User: The target is the peptidase propeptide and YPEB domain-containing protein from Pseudobutyrivibrio, possibly just one domain of it: MKNNFASTFTSFNSLFANMVNRITEEKALRIVLSNLGYSEEEIQYSSVRGTTGEKVYDVKVIADGEAYYYTIDMTTGKCSLKNIVFA

The starting binder is this nanobody: QVQLVESGGGVVQAGGSLRLSCAASGSVSNIYRMAWYRQAPGNVRRLVAAIRSDDGSTNYEDSVRGRFTISRDNAENTVSLQMNSLKPEDTAIYYCNVLVRSPDGNGIHRSWGQGTQVTVSS

Where do they meet?

Expert: Everything said here about structure and binding comes from computation, not experiment. Numbering is sequential along each chain, without an antibody scheme.

In the binder's CDR1, Tyr32 rests on target Ile84 and Arg33 forms a salt bridge with target Glu66. Ala50, Arg52 and Asn59 of CDR2 gather around target Phe86, and framework Leu47 meets target Asp64. In CDR3, Ile108 touches target Leu81, while Arg110 lies against target Leu36 and Tyr38 and hydrogen bonds to the Leu36 backbone.

User: With that as the parent sequence, what does R110I do?

Expert: Predicted binding is reduced. Isoleucine cannot replace arginine's hydrogen bond to the target Leu36 backbone, and the variant has no reliable placement on the target.

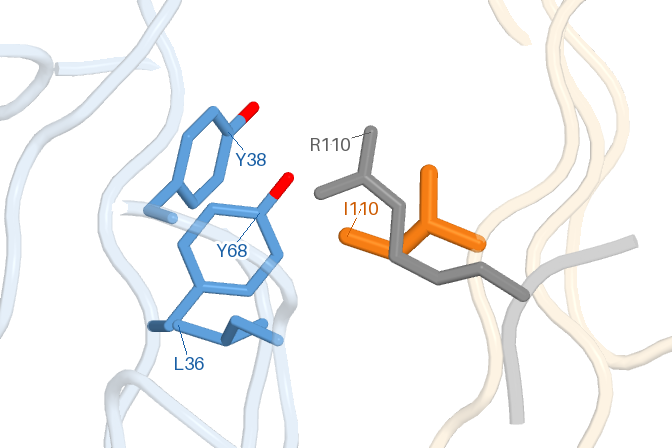
R110I is shown with the old side chain in gray, the new one in orange, and target Leu36, Tyr38 and Tyr68 in blue. Dashes in these pictures mark polar contacts in a single prediction; the description keeps to bonds found in a majority of the models.

User: And R110K?

Expert: Predicted binding is essentially unchanged, so the parent sequence stays. Lysine gives up target Leu36, but remains against target Tyr38 and hydrogen bonds to both Tyr38 and Tyr68. One set of polar contacts seems to substitute for another.

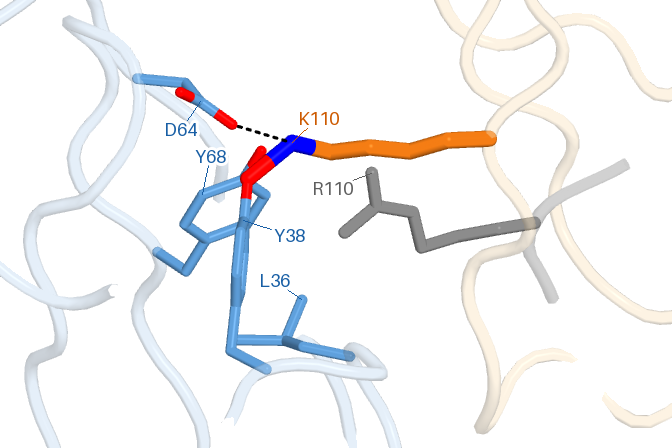
R110K is shown with target Leu36, Tyr38, Asp64 and Tyr68.

User: What about R52T in CDR2?

Expert: The calculation disfavors it. Arg52 lies against target Phe86, and with threonine the binder's position becomes uncertain. A short, branched side chain may be unable to cover that ring.

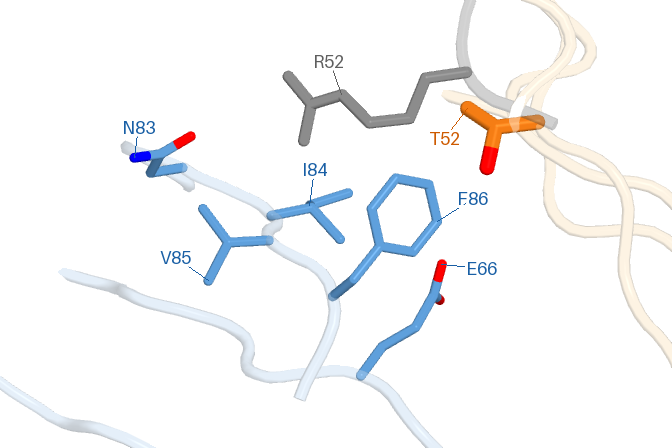
R52T is shown with target Glu66 and Asn83 through Phe86.

User: How does R110L fare?

Expert: It reduces predicted binding, and no dependable complex emerges. Leucine could offer target Leu36 and Tyr38 a nonpolar surface, but it lacks the charged, hydrogen-bonding tip that arginine and lysine share.

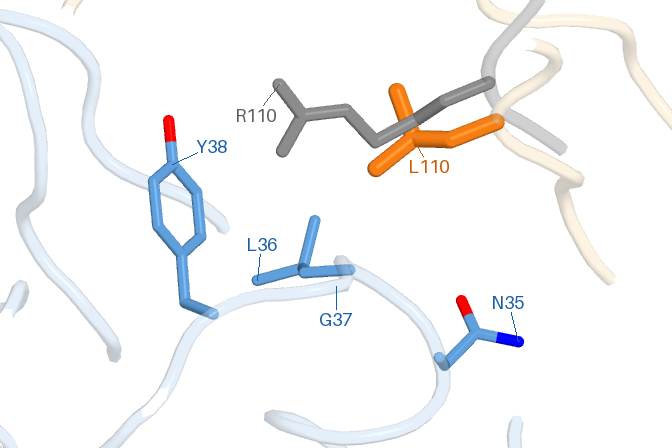
R110L is shown with target Asn35, Leu36, Gly37 and Tyr38.

User: What happens with R101Y in CDR3?

Expert: Predicted binding stays about the same, and the edit is not kept. Both arginine and tyrosine only graze target Leu81, so there is apparently little to gain or lose in the exchange.

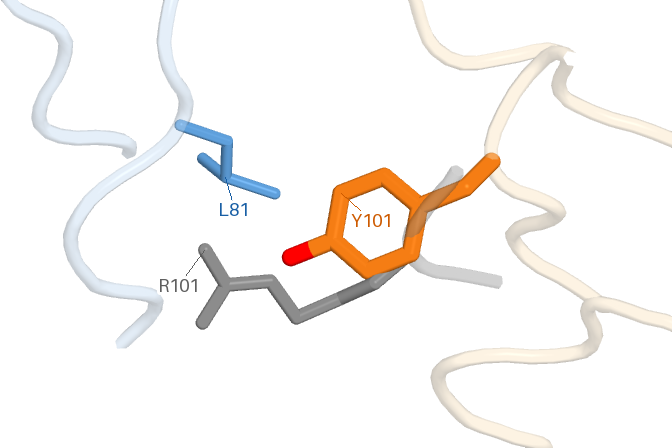
R101Y is shown with target Leu81.

User: And R33P in CDR1?

Expert: This variant is disfavored by the calculation. Proline cannot form the salt bridge to target Glu66, and the binder is no longer placed with confidence. Its ring also restricts the backbone, which may disturb the loop.

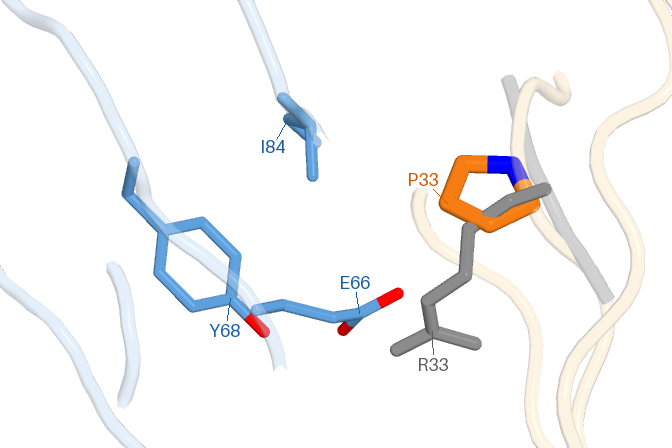
R33P is laid onto the parent's pose, with target Glu66, Tyr68 and Ile84.

User: What about R33Y?

Expert: Predicted binding is about level, and the parent sequence keeps arginine. Tyrosine trades the salt bridge for a hydrogen bond to target Glu66 and leans on target Glu66 and Phe86. The binder shifts: its Ile108 moves from target Leu81 to Tyr68, and its Arg110 gains a salt bridge to target Glu66 and a hydrogen bond to target Tyr68. These gains plausibly offset the losses.

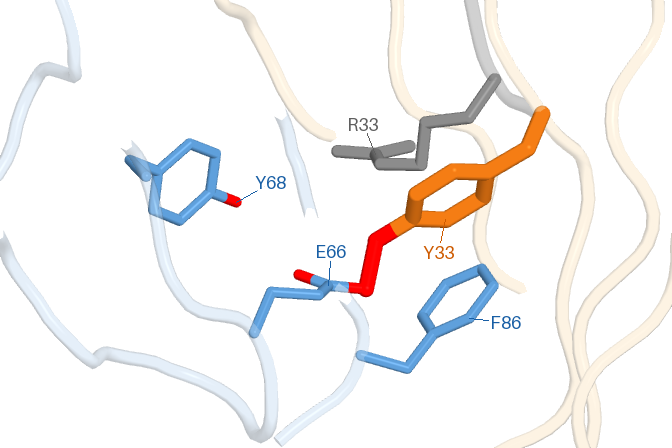
R33Y is shown with target Glu66, Tyr68 and Phe86.

User: What does R110M do?

Expert: Predicted binding is probably reduced. Methionine is long and flexible, but cannot donate arginine's hydrogen bond to target Leu36, and the variant finds no trustworthy position. Since only lysine holds level here, length without a charged, polar tip seems insufficient.

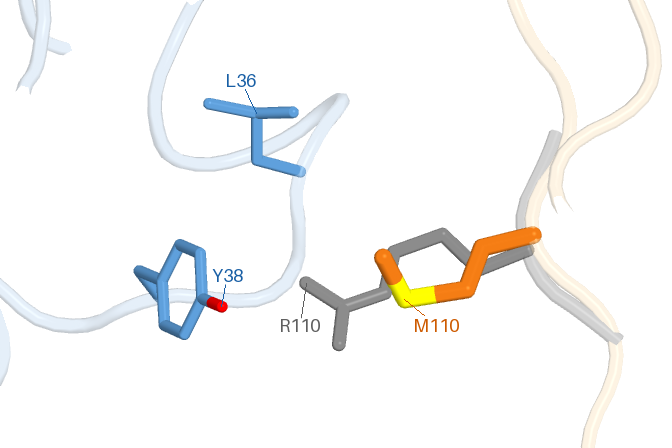
R110M is laid onto the parent's pose, with target Leu36 and Tyr38.

User: How about L99K in CDR3?

Expert: Predicted binding is greatly improved, and this variant becomes the parent sequence. Leucine only brushes target Tyr68 and Ile84, whereas lysine forms salt bridges with target Asp64 and Glu66 and hydrogen bonds to target Tyr38 and Tyr68. Carboxylates and tyrosine hydroxyls are natural partners for a positively charged amine, which likely explains the gain.

The binder also shifts. Its Tyr32 gains a hydrogen bond to target Glu66 and its framework Tyr37 gains one to target Asp64, while its Ile108 leaves target Leu81.

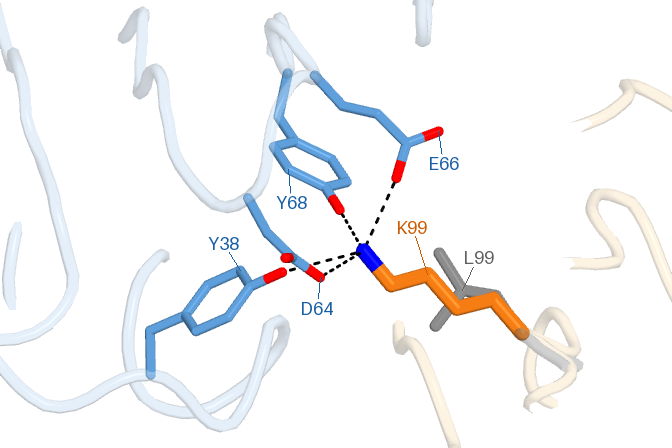
L99K is shown with the old binder laid onto the new pose, beside target Tyr38, Asp64, Glu66 and Tyr68.

User: What does G107S do in that loop?

Expert: The calculation favors it, so it joins L99K in the parent sequence. Glycine makes only faint contact with target Asn35 and Tyr70. Serine sits against Asn35 and hydrogen bonds to it, suggesting that a small polar side chain suits this spot.

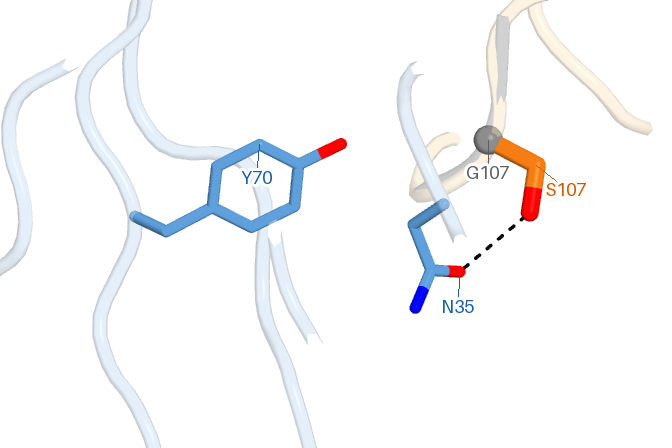
G107S is shown with target Asn35 and Tyr70.

User: And S107P?

Expert: Predicted binding is sharply reduced, with no reliable arrangement of the complex. Proline has neither a hydroxyl nor a backbone NH to offer target Asn35, and it may also bend CDR3 out of shape.

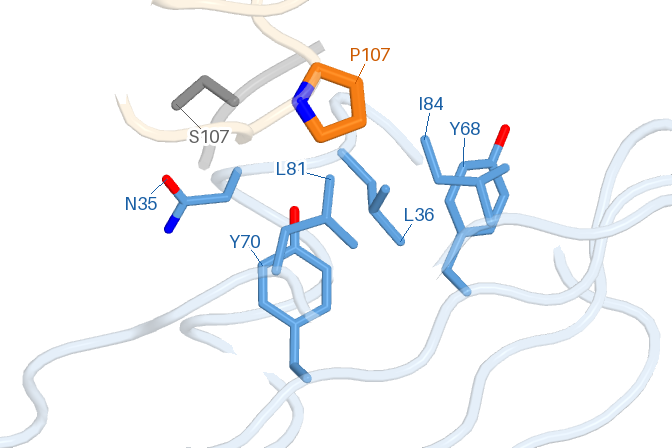
S107P is laid onto the parent's pose, with target residues including Asn35, Leu36 and Tyr70.

User: What about G105S, also in CDR3?

Expert: It is strongly disfavored by the calculation. Either residue merely skims target Leu81, though neighboring binder Asn106 loses its contact with target Ser80. The contacts hardly explain so large an effect; the loop may need a backbone shape that glycine adopts more easily.

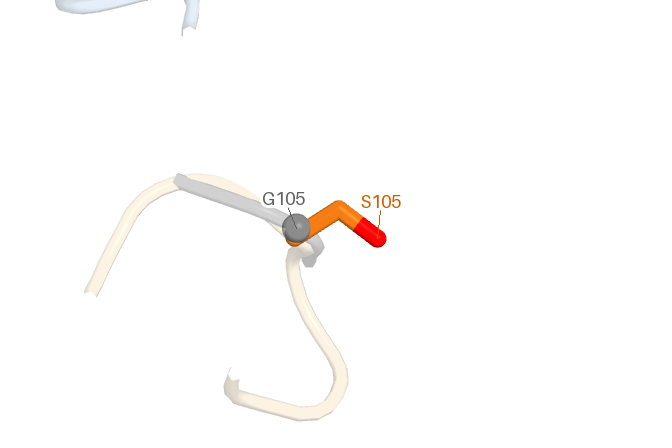
G105S is shown with no target residue close enough to be drawn.

User: How does I108Y fare?

Expert: Predicted binding is greatly reduced. In the current parent sequence, Ile108 nestles against target Leu36 and makes a backbone-to-backbone hydrogen bond with target Asn35. The tyrosine variant cannot be placed reliably, perhaps because its larger ring prevents that close approach.

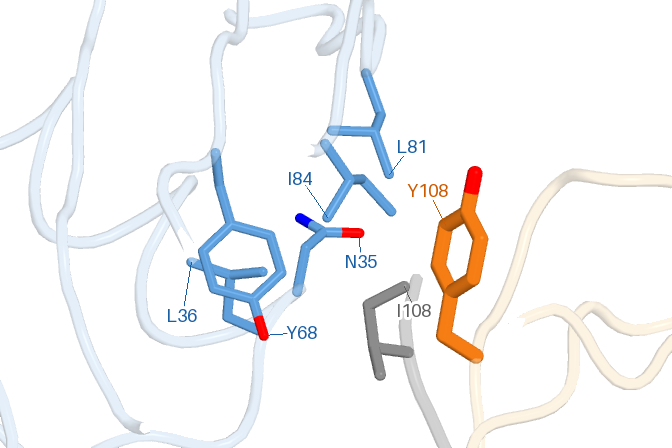
I108Y is laid onto the parent's pose, with target residues including Asn35, Leu36 and Tyr68.

User: What happens with S107N?

Expert: The calculation disfavors it, so serine stays. Asparagine touches target Asn35 and hydrogen bonds to it just as serine does, leaving the difference unexplained by contacts. The larger side chain may fit less comfortably.

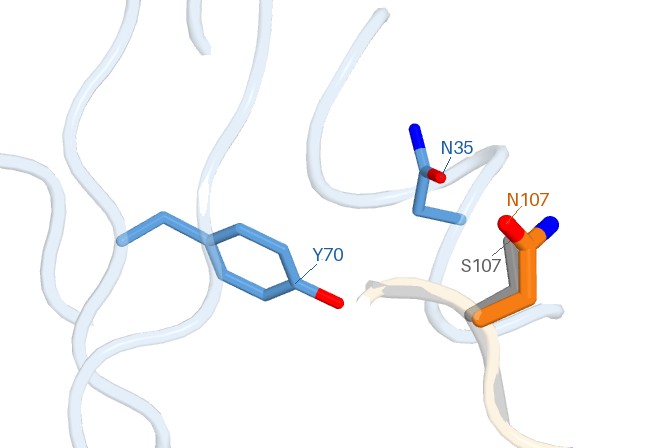
S107N is shown with target Asn35 and Tyr70.

User: And T58V in CDR2?

Expert: Predicted binding is effectively unchanged, and the edit is not carried forward. Threonine and valine are similar in shape and both scarcely reach target Phe86, so the hydroxyl appears to matter little.

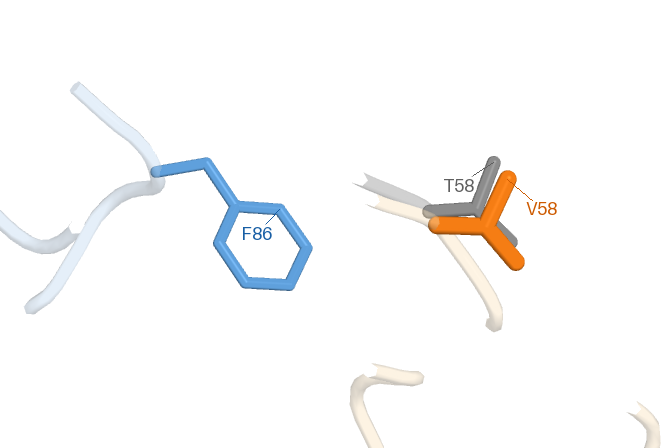
T58V is shown with target Phe86.

User: What does Y32N do in CDR1?

Expert: The calculation disfavors it heavily. Tyr32 both hydrogen bonds to target Glu66 and rests on target Ile84, and with asparagine the complex becomes uncertain. Although polar, asparagine is probably too short to do both jobs.

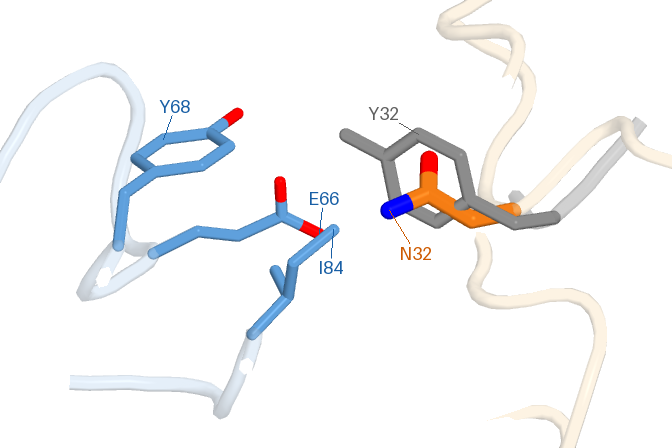
Y32N is shown with target Glu66, Tyr68 and Ile84.

User: Which design comes out best overall?

Expert: The one carrying L99K and G107S, which has a confidently modelled interface and greatly improved predicted binding over the start: QVQLVESGGGVVQAGGSLRLSCAASGSVSNIYRMAWYRQAPGNVRRLVAAIRSDDGSTNYEDSVRGRFTISRDNAENTVSLQMNSLKPEDTAIYYCNVKVRSPDGNSIHRSWGQGTQVTVSS

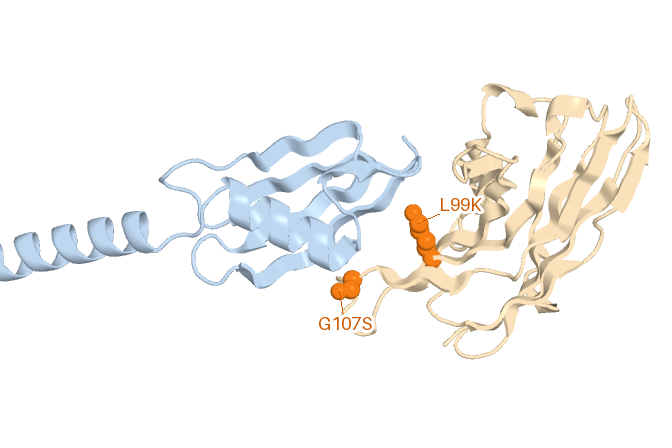
The whole final complex shows the target in pale blue and the binder in pale orange, with the L99K and G107S side chains as orange spheres.

User: What does this target want from a binder?

Expert: Above all, the predictions favor lysine at binder position 99, reaching target Asp64, Glu66, Tyr38 and Tyr68. Binder Tyr32, Arg33 and Tyr37 engage the same acidic pair. Tyrosine at 33 and lysine at 110 are each tolerated in the starting design, but are untested alongside Lys99.

Along target Asn35 to Tyr38, they favor a small hydrogen-bonding serine at binder position 107, isoleucine at 108, and a long, positively charged side chain at 110. Glycine is preferred to serine at 105, beside binder Asn106, which hydrogen bonds to target Tyr70 and the backbone of target Cys79 and Leu81. Target Phe86 is covered by binder Ala50, Arg52 and Asn59.

The predictions argue against nonpolar replacements at 110, proline at 33 or 107, the shorter Asn32 and Thr52, and the bulkier Asn107 and Tyr108.